# Reading an antibody interface: what a helical regulator asks of its binder

## The target and its site

The target is an XRE family transcriptional regulator from Brevundimonas, or possibly one domain of it. Proteins of this family typically bind DNA through a helix-turn-helix fold.

Target sequence: MQAFPQLIAGALREEWGESPSARKAVGLITNANERAVRNWFDGRNGPSGENLVRLIQHSDAVLSAVLRASRRDQLLPAVALMRLKASLQMAIDSLDEAFPSR

The binder is an antibody Fv, a heavy and a light variable domain. Residues are numbered sequentially along each chain as shown.

Starting binder, heavy chain then light chain: VH: QVQLVQSGAEVKKPGASVKVSCKASGYTFTNYPLHWVRQAPGQGLEWIGKIRPAVGYTHFNQKFEDRATLTVDRSTSTVYMELSSLRSEDTAVYYCAKDFMLSADYWGQGTTVTVSS VL: DIQMTQSPSSLSASVGDRVTITCRTSGNVGTYFAWYQQKPGKAPKLLIYNNNILGDAVPSRFSGSGSGTDYTLTISSLQPEDFATYYCQHSYDGSMTFGGGTKVEIK

A model of the two together, with the target as the first chain:
């Protein structure tokens, strides 16, 4: 079992590859600074829980990595996964209303 | 129900450009990339590139980087693929497809582009 | 870049036959491997994603397997509606690549 930062780095690389434009896109999705995003891609640090939720919203690779690591990969069938994404979207919307970003 | 509805068939001359639209419905448009894939007559599937509607990020097959452009109109949930400097070998059916698990689960009906002199 | 070879390019089979289609890559492509079925005049249909997970409403006679560089689609008992062209696909480094296709024809 990989450590969490390496797990997320692998998923990010599978989804986006690694390039300055990919890191910029991930930064826009998460509203994280360039250094934080680079550290995620390099496997040095994992994202915060809030940023992990945002990554899952936009990345099936990140979602799949988390489900496999938590031994919940039975949720990967399309129907179960779509229900999970809908629930996560509701949670994200609640966070955005509670903590309006810049 | 997820639907991807593409614009109609196009006939173009060599050297021209074509712009194909793909209107998405039935899912959260900004959560998933949209891919463009083409298929020349009697040939296999060829990936052109993808766009992420949330942020406009694009990534292309190297073969198409110099000629293909992907754009998005979020207000209408529509993606556009433009291919310039057309040649006869660009004659193909062009598909848009919704990303799912780094695969393509829903496809548009296809748009036939014919390039002839 | 990672190359992919799909084989065979065509095969003839009878209803009830077990059919195996193979894709081989030049380097490891991870878990994001998929298979598609395409009938003439139609868009492709996703059969298998994540190497071995059945797509929506796909019959259980279809299965995917493999890892690393060797991937296989198996149809355990071919049915009349299974005569089609099949494509493998991997995602690697943010890009998609399709195999050359396998046409399954009536013997």
């Amino acid at each position: 079992m990989q450590a969490f930062p390496q797990l997320i780095a692998g998923a990010l690389r599978e989804e986006w590859g690694e390039s300055p434009s990919a890191r910029k896109a991930v930064g826009l999705i998460t509203n994280a600074n360039e250094r934080a995003v680079r550290n995620w891609f390099d496997g040095r640090n994992g994202p915060s829980g809030e940023n992990l939720v945002r990554l899952i919203q936009h990345s099936d690779a990140v979602l799949s990595a988390v489900l496999r690591a938590s031994r919940r990969d039975q949720l990967l069938p399309a129907v179960a996964l779509m229900r999970l994404k809908a629930s996560l979207q509701m949670a994200i919307d609640s966070l955005d209303e509670a903590f309006p970003s810049r | 129900q997820v639907q991807l509805v593409q614009s109609g068939a196009e006939v173009k001359k060599p050297g021209a450009s074509v712009k194909v639209s793909c209107k998405a419905s039935g899912y959260t448009f900004t959560n998933y990339p949209l891919h463009w894939v083409r298929q020349a007559p009697g040939q296999g599937l060829e990936w052109i590139g993808k766009i992420r509607p949330a942020v406009g990020y694009t990534h292309f097959n190297q073969k198409f980087e110099d000629r293909a452009t992907l754009t998005v109109d979020r207000s209408t949930s529509t993606v556009y693929m433009e291919l310039s400097s057309l040649r006869s070998e660009d004659t193909a059916v062009y598909y848009c497809a919704k990303d799912f698990m780094l695969s393509a689960d829903y496809w548009g009906q296809g748009t036939t582009v014919t390039v002839s002199s | 870049d990672i190359q992919m070879t799909q084989s065979p390019s065509s095969l003839s089979a009878s209803v009830g036959d077990r059919v195996t289609i193979t894709c081989r890559t030049s380097g490891n492509v991870g878990t994001y491997f998929a298979w598609y079925q395409q009938k003439p005049g139609k868009a492709p249909k996703l059969l298998i994603y994540n190497n071995n997970i059945l797509g929506d409403a796909v019959p259980s006679r279809f299965s995917g397997s493999g890892s690393g560089t060797d991937y296989t689609l198996t149809i355990s008992s071919l049915q009349p509606e299974d005569f089609a062209t099949y494509y493998c696909q991997h995602s690697y480094d943010g890009s998609m690549t399709f195999g050359g296709g396998t046409k399954v024809e009536i013997k």

The structures and the verdicts alike come from computation and have no laboratory measurement behind them, so whether any of these designs really binds is unknown.

The site is mostly helical, and it mixes two characters. The target's Glu14, Glu15 and Asp60 make it acidic, while Trp16, Ala22, Ala25, Leu28, Leu76 and Pro77 offer greasy surface. In the starting model, heavy Arg52 forms a salt bridge with Glu15, heavy Tyr57 lies against Trp16, Ser21, Ala22 and Ala25, and heavy Met101 and Leu102 cover the ground around Asp60. The light chain reaches Glu14 and Ala61 through Tyr32, and Leu76 and Pro77 through Ile53.

Each step below makes one or more replacements in the parent, meaning the best design so far. Try to answer each question before reading on.

## Heavy-chain loops and light-chain position 49

Does the variant with heavy Y57L, heavy M101F and light D93G hold on to the target more tightly?

Prediction: Seemingly not; its grip loosens greatly, and the parent stays. In the parent, heavy Tyr57 in CDR-H2 covers Trp16, Ser21, Ala22 and Ala25. Heavy Met101 in CDR-H3 touches Asp60 and Leu76, and its backbone hydrogen-bonds to Asp60. Light Asp93 in CDR-L3 only grazes the target near Glu14. The variant's modelled placement is too uncertain to read new contacts from, and three replacements made together cannot be told apart.

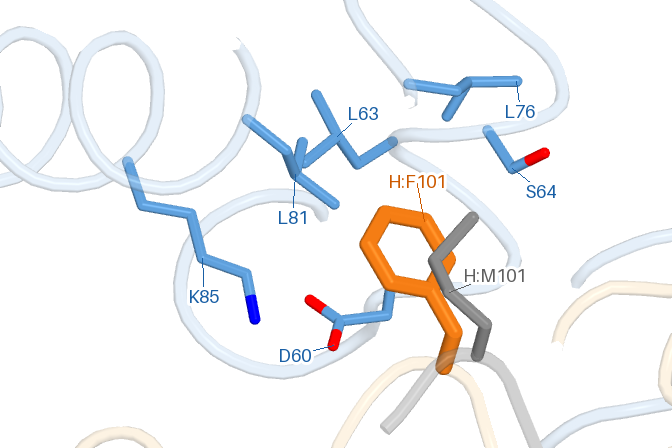
Close-up of heavy M101F with target residues Asp60, Ser64, Leu76 and Leu81; the old side chain is gray, the new one orange and the target blue. Dashes in these pictures mark polar contacts in a single prediction; the text goes by what most predictions agree on, which may be fewer bonds.

Verdict on light Y49D?

Prediction: Detrimental, so the parent is kept. Light Tyr49 is a framework residue lying at the edge of the target's Leu76 and Pro77. Asp49 lightly meets the target's Arg83 instead. Elsewhere, light Asn51 gains a hydrogen bond to Arg68, but light Tyr32 loses its bond to the backbone of Ala61. A plausible reason is that aspartate lacks the aromatic surface tyrosine offers to a greasy edge, and an opposite charge nearby does not make up for it.

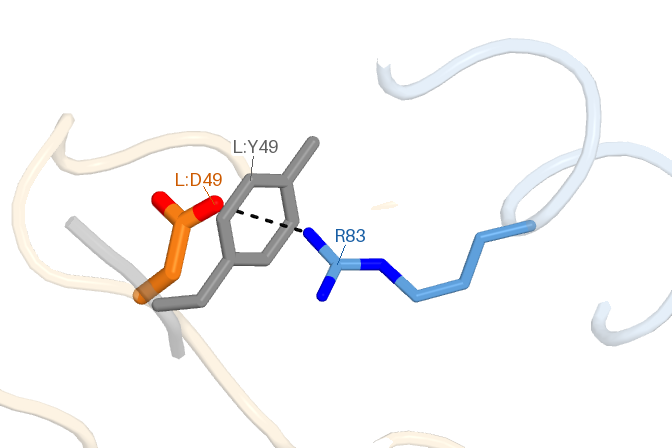
Close-up of light Y49D near target residue Arg83, with the old binder laid onto the new pose.

Does binding survive heavy Y57L intact?

Prediction: No, it weakens, and the parent carries on. This step tests position 57 alone. Leu57 still touches Ala25 and picks up Leu28, but the tyrosine's contacts with Trp16, Ser21 and Ala22 go. Around it, heavy Lys50 loses its hydrogen bond to the backbone of Glu15, heavy Arg52 no longer packs against Glu15, and heavy Leu102 leaves Glu14. Leucine is greasy but smaller and not aromatic, which probably leaves this broad patch less well covered.

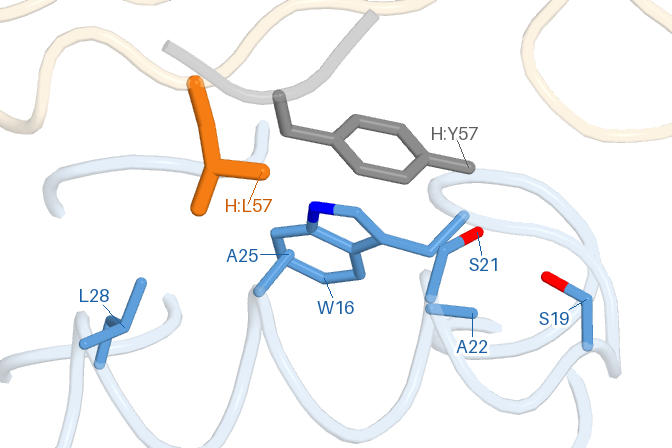
Close-up of heavy Y57L with target residues Trp16, Ser21, Ala22, Ala25 and Leu28.

Does the variant with light Y49R hold on to the target more tightly?

Prediction: Seemingly not; its grip loosens severely, and the parent remains. The same framework tyrosine now gives way to a long, positively charged side chain. The model offers no dependable position for Arg49, so its contacts cannot be described. The likely difficulty is a charged group in place of an aromatic one beside Leu76 and Pro77, and the loss is larger than with aspartate.

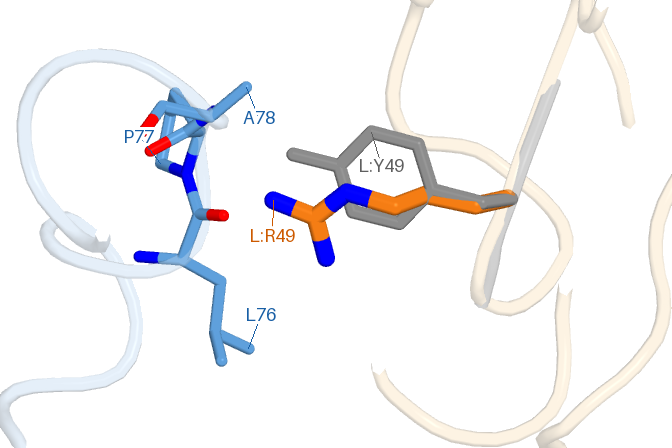
Close-up of light Y49R near target residues Leu76, Pro77 and Ala78, with the variant laid onto the earlier design's pose.

## The CDR-H2 surface, with its neighbors

Verdict on heavy K50R?

Prediction: Detrimental, and the parent is unchanged. Heavy Lys50 sits in CDR-H2, where its side chain hydrogen-bonds to the backbone of Glu15. Arg50 keeps both the positive charge and that bond. The one recorded loss is at a distance, where heavy Leu102 no longer packs against Asp60. Arginine's greater bulk may disturb the neighborhood, but the contacts explain this result only in part.

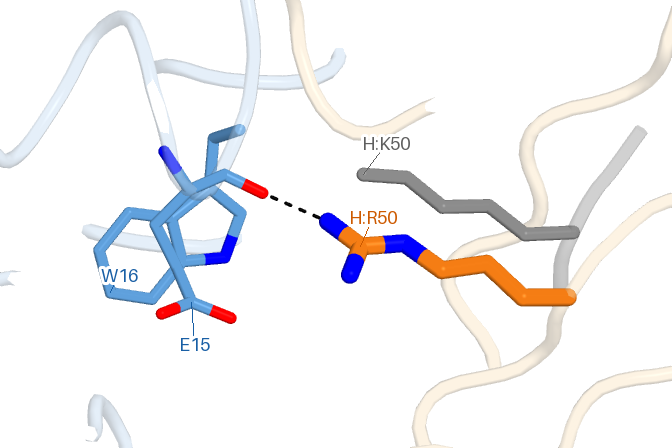
Close-up of heavy K50R with target residues Glu15 and Trp16.

Does binding survive heavy T30S, heavy V55L and light G30S intact?

Prediction: No, it weakens, so the parent holds its place. Heavy Ser30, in CDR-H1, grazes His58 just as the threonine does. Heavy Leu55, in CDR-H2, keeps the valine's contacts with Ala25 and Leu28 and adds Ile29. Light Ser30, in CDR-L1, packs against Glu14, where glycine hardly reaches. Heavy Leu102 loses its contact with Asp60. Most of these changes look like gains, so the contacts do not account for the weaker prediction, and no single replacement can be blamed.

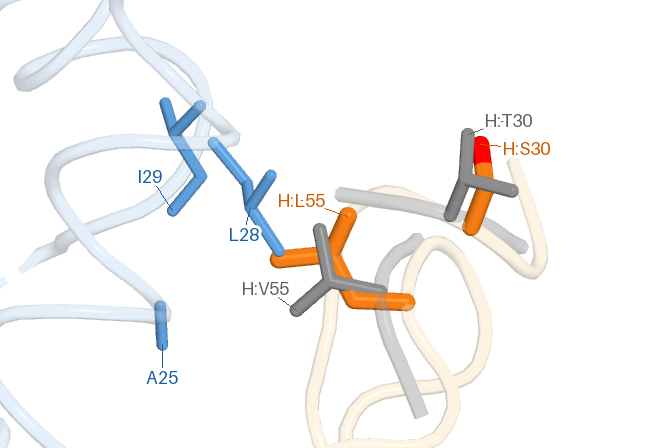
Close-up of heavy V55L and heavy T30S with target residues Ala25, Leu28 and Ile29.

Does the variant with heavy R52Y, heavy Y57G and light I53E hold on to the target more tightly?

Prediction: Seemingly not; its grip loosens by a wide margin, and the parent stands. Heavy Arg52 pairs with Glu15, packs against Trp16 and hydrogen-bonds to the backbone of His58. Heavy Tyr57 covers the neighboring helix surface, and light Ile53, in CDR-L2, rests on Leu76 and Pro77. No trustworthy new arrangement emerges. The set removes a positive charge facing Glu15 and puts a negative one on a greasy spot, which probably hurts, though the shares cannot be separated.

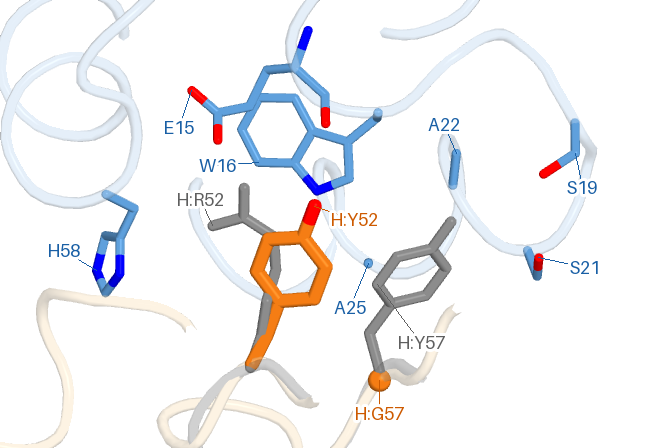
Close-up of heavy R52Y and heavy Y57G with target residues Glu15, Trp16, Ala22, Ala25 and His58, with the variant laid onto the earlier design's pose.

Verdict on heavy Y57P?

Prediction: Strongly detrimental, and the parent goes forward untouched. This is another test of position 57 by itself. Tyrosine's broad contact with Trp16, Ser21, Ala22 and Ala25 is put at risk, and the model cannot say with any assurance where Pro57 ends up. Proline is small and has no aromatic ring, so it likely cannot cover the same surface.

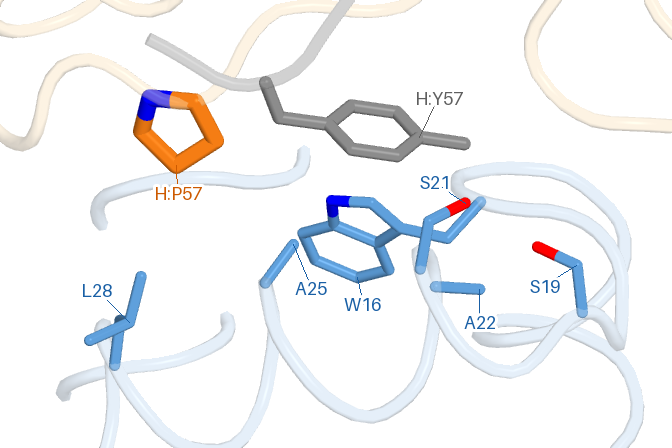
Close-up of heavy Y57P with target residues Trp16, Ser21, Ala22, Ala25 and Leu28.

Does binding survive heavy Y32W, heavy R52M and heavy Y57V intact?

Prediction: No, it weakens drastically, leaving the parent in place. Heavy Tyr32, in CDR-H1, makes only slight contact with Asp60, while Arg52 and Tyr57 are both well engaged. The modelled pose is again too unsure to supply new contacts. Methionine has no charge to offer Glu15, which may contribute, but valine and tryptophan arrive in the same step and the blame stays shared.

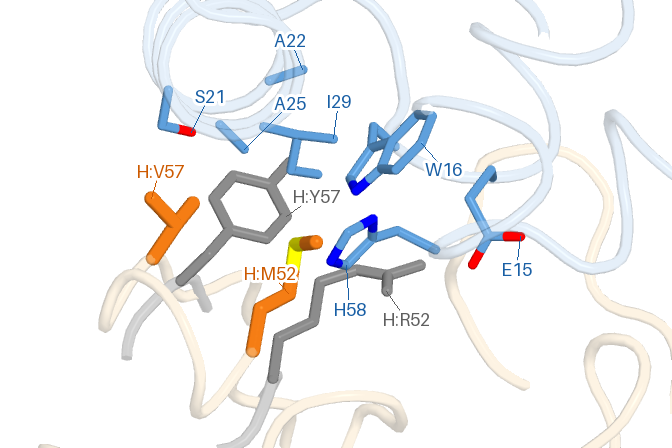
Close-up of heavy Y57V and heavy R52M with target residues Glu15, Trp16, Ala22, Ala25 and His58.

Does the variant with heavy V55M hold on to the target more tightly?

Prediction: Seemingly not; its grip loosens heavily, and the parent is retained. Heavy Val55 is a compact side chain touching Ala25 and Leu28. Methionine is also greasy, so polarity is not the issue. It is longer, and that extra length may be hard to place here. The variant's contacts are not resolved well enough to confirm this.

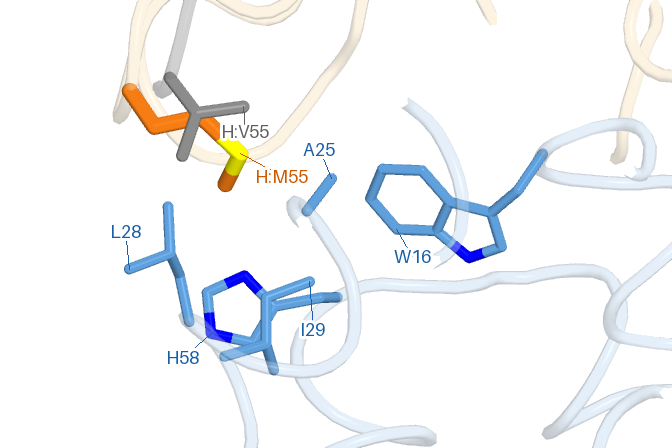
Close-up of heavy V55M with target residues Trp16, Ala25, Leu28 and Ile29.

## Both chains around Asp60 and Glu14

Verdict on heavy Y32W, heavy Y57T and heavy F100T?

Prediction: Detrimental, and by a large margin, so the parent persists. Heavy Tyr32 and heavy Phe100, the latter in CDR-H3, each brush Asp60. Tyr57 is the residue with substantial contacts. Threonine is much smaller than tyrosine and has no ring, a likely handicap against Trp16 and the alanines. The new side chains cannot be placed reliably, and the step does not isolate any of them.

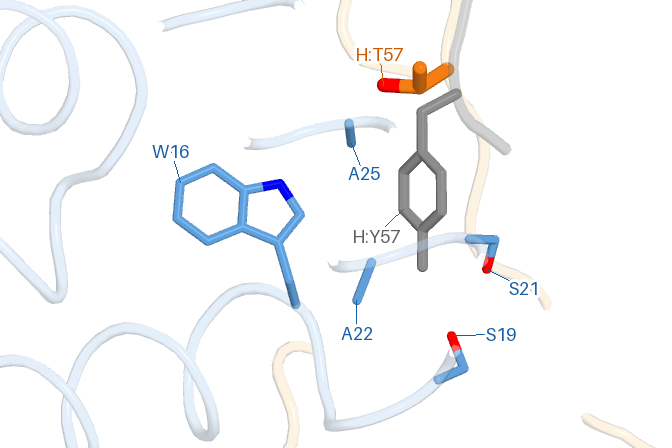
Close-up of heavy Y57T with target residues Trp16, Ser21, Ala22 and Ala25.

Does binding survive heavy R52K, light D93G and light G94L intact?

Prediction: No, it weakens profoundly, and the parent is kept. Lysine preserves the positive charge of heavy Arg52. Light Gly94, in CDR-L3, pairs with Glu14 backbone to backbone, and light Asp93 beside it makes only passing contact. Leucine adds bulk where glycine has no side chain, which might disturb that close approach. The pose is unclear, though, and the three replacements are not separated.

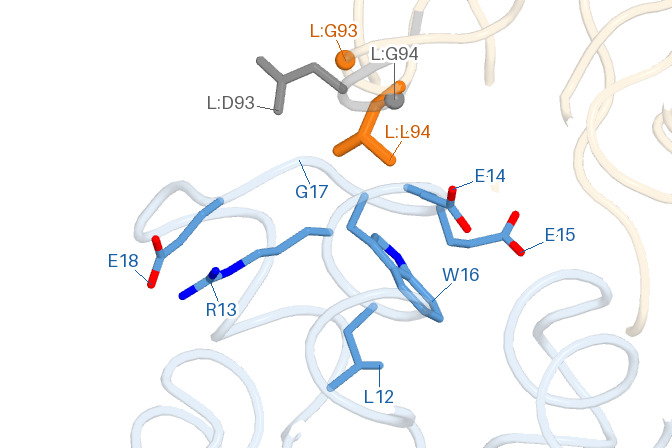
Close-up of light G94L and light D93G with target residues Arg13, Glu14, Glu15, Trp16 and Gly17, with the variant laid onto the earlier design's pose.

Does the variant with heavy Y32E, heavy M101K and light Y49I hold on to the target more tightly?

Prediction: Seemingly not; its grip loosens far below the parent's, and the parent stays. Heavy Tyr32 grazes Asp60, heavy Met101 packs on Asp60 and Leu76, and light Tyr49 skirts Leu76 and Pro77. Glutamate brings a negative charge toward an acidic neighbor, one possible reason for the loss. With no dependable new pose, the other two replacements may matter as much.

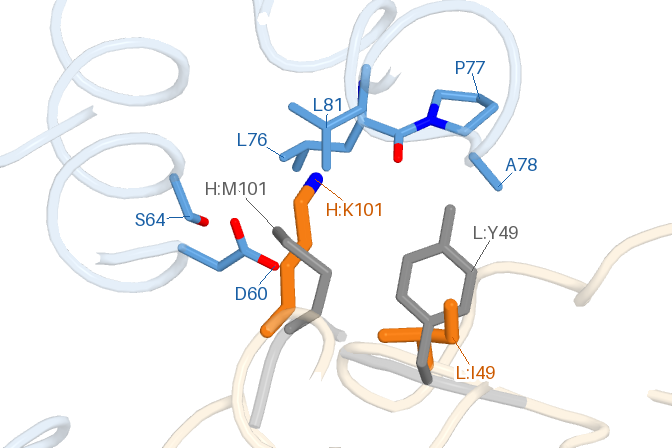
Close-up of heavy M101K and light Y49I with target residues Asp60, Ser64, Leu76, Pro77 and Leu81, with the variant laid onto the earlier design's pose.

Verdict on light G30H?

Prediction: Beneficial. The replacement is carried forward, and this design becomes the new parent. Light Gly30 in CDR-L1 scarcely meets Glu14. His30 both hydrogen-bonds to Glu14 and packs against it. Since this is the only replacement, the predicted gain belongs to it. The likely reason is that histidine supplies a polar side chain beside an acidic residue, where glycine supplies none.

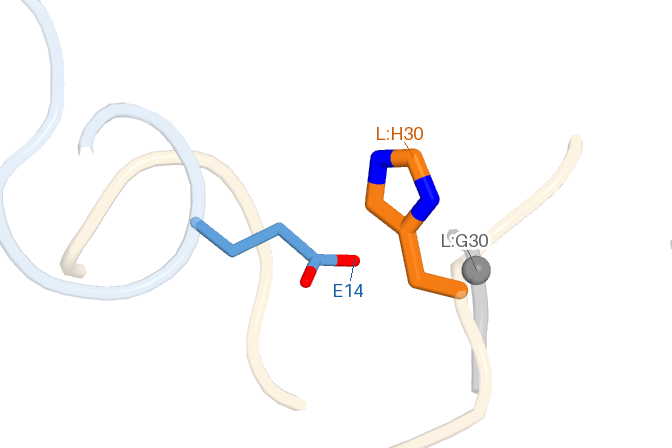
Close-up of light G30H with target residue Glu14.

Does binding survive heavy Y57Q, heavy F100P and light N50S intact?

Prediction: No, it weakens very markedly, so the parent with His30 continues. In this parent, heavy Tyr57 also hydrogen-bonds to the backbone of Trp16. Heavy Phe100 brushes Asp60, and light Asn50, in CDR-L2, lightly meets Ser64, Arg68 and Leu76. Glutamine is polar but lacks the aromatic ring, which may be what Tyr57's place needs. The variant's own contacts remain unsettled, and the effects are entangled.

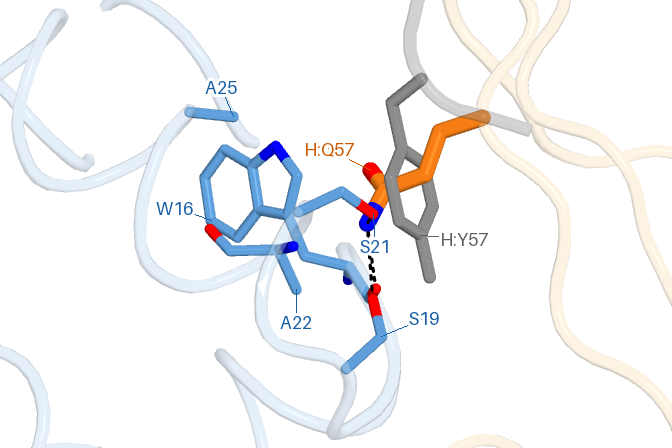
Close-up of heavy Y57Q with target residues Trp16, Ser21, Ala22 and Ala25.

## The light chain facing Glu14

Does the variant with heavy M101F, light Y32W and light D93G hold on to the target more tightly?

Prediction: Seemingly not; its grip stays similar, and the parent is not replaced. Light Trp32, in CDR-L1, keeps tyrosine's contacts with Glu14 and Ala61, adds Ser64 and hydrogen-bonds to Glu14. Heavy Phe101 keeps its backbone bond to Asp60 and also reaches Ser64. Light Gly93 still only skims the target. Light Asn50 gains a hydrogen bond to Arg68, while heavy Leu102 loses Asp60. Gains and losses may roughly cancel.

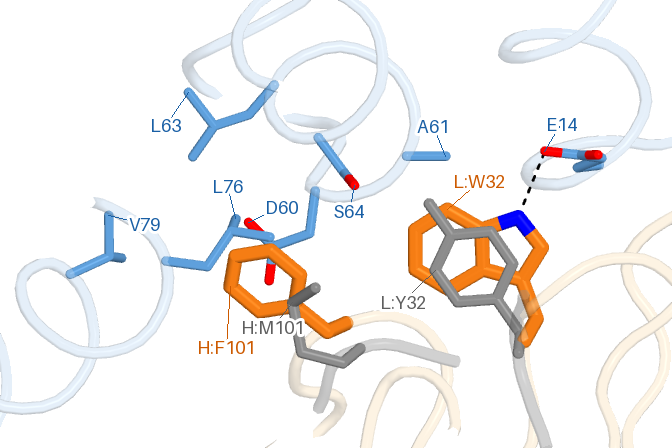
Close-up of heavy M101F and light Y32W with target residues Glu14, Asp60, Ala61, Ser64 and Leu76.

Verdict on light Y32W, light S91G and light D93G?

Prediction: Beneficial. All three replacements are carried forward alongside His30. Trp32 again hydrogen-bonds to Glu14 and spans Glu14, Ala61 and Ser64. In CDR-L3, Gly91 now grazes Glu14, where serine has no lasting contact, and Gly93 pairs backbone to backbone with Glu14. Light Gly94 does the same with Glu15, and light Tyr92 packs on Glu14. There is a cost: heavy Lys50 and Tyr57 lose their backbone hydrogen bonds, and Arg52 loses its packing on Glu15. The larger aromatic and the light chain's new contacts plausibly outweigh this, but the credit belongs to the set.

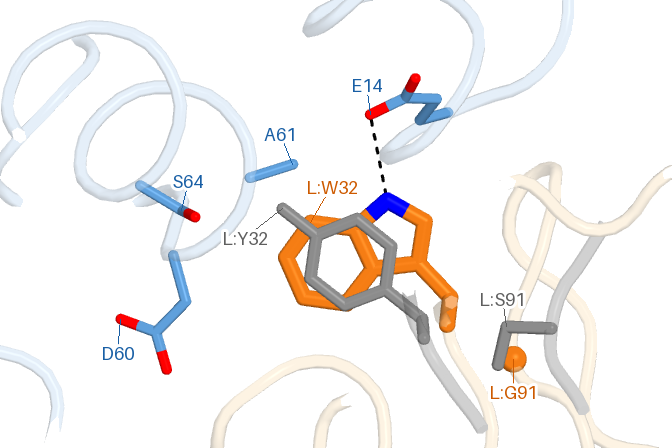
Close-up of light Y32W and light S91G with target residues Glu14, Asp60, Ala61 and Ser64.

## The design that results

The best design overall is this last one, carrying light G30H, Y32W, S91G and D93G. It is predicted to be far better than the starting binder.

Final binder, heavy chain then light chain: VH: QVQLVQSGAEVKKPGASVKVSCKASGYTFTNYPLHWVRQAPGQGLEWIGKIRPAVGYTHFNQKFEDRATLTVDRSTSTVYMELSSLRSEDTAVYYCAKDFMLSADYWGQGTTVTVSS VL: DIQMTQSPSSLSASVGDRVTITCRTSGNVHTWFAWYQQKPGKAPKLLIYNNNILGDAVPSRFSGSGSGTDYTLTISSLQPEDFATYYCQHGYGGSMTFGGGTKVEIK

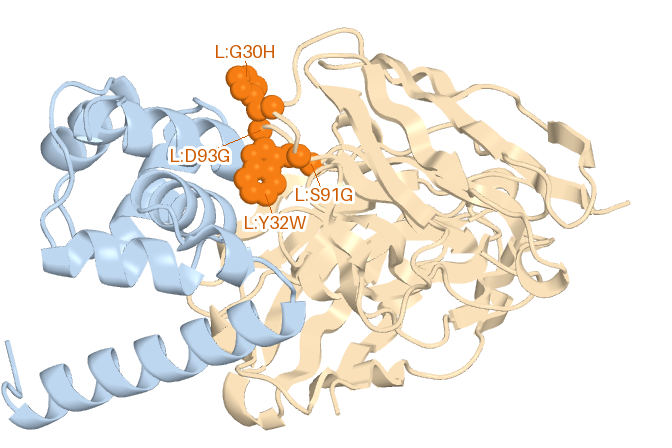
The whole final complex, with the target pale blue, the binder pale orange and the side chains that differ from the start shown as orange spheres.

## What this target wants from a binder

The predictions favor a light chain that engages Glu14 closely. Histidine at light 30 has the clearest support, because it is tested alone. Tryptophan at light 32 looks promising, but it appears only in company, once with a neutral result and once with a better one. Glycines at light 91 and 93 belong to the better set, yet D93G also appears in much weaker ones, so their own value is open.

On the heavy chain, position 57 favors tyrosine. Leucine and proline alone are both predicted to be worse, and every combination that removes the tyrosine fails too. Position 55 favors compact valine over methionine, and position 50 favors lysine over arginine. Arginine at 52 suits acidic Glu15, though its replacements are tried only in groups. Methionine at 101 is best left alone for now, as no replacement there brings a clear gain.

Light 49 favors tyrosine over aspartate or arginine. What to avoid, then, is swapping the tyrosines at heavy 57 and light 49 for non-aromatic side chains, and lengthening heavy Val55. Adding negative charge near Glu14, Glu15 or Asp60 is also a doubtful bet, though that caution rests more on general chemistry than on an isolated test.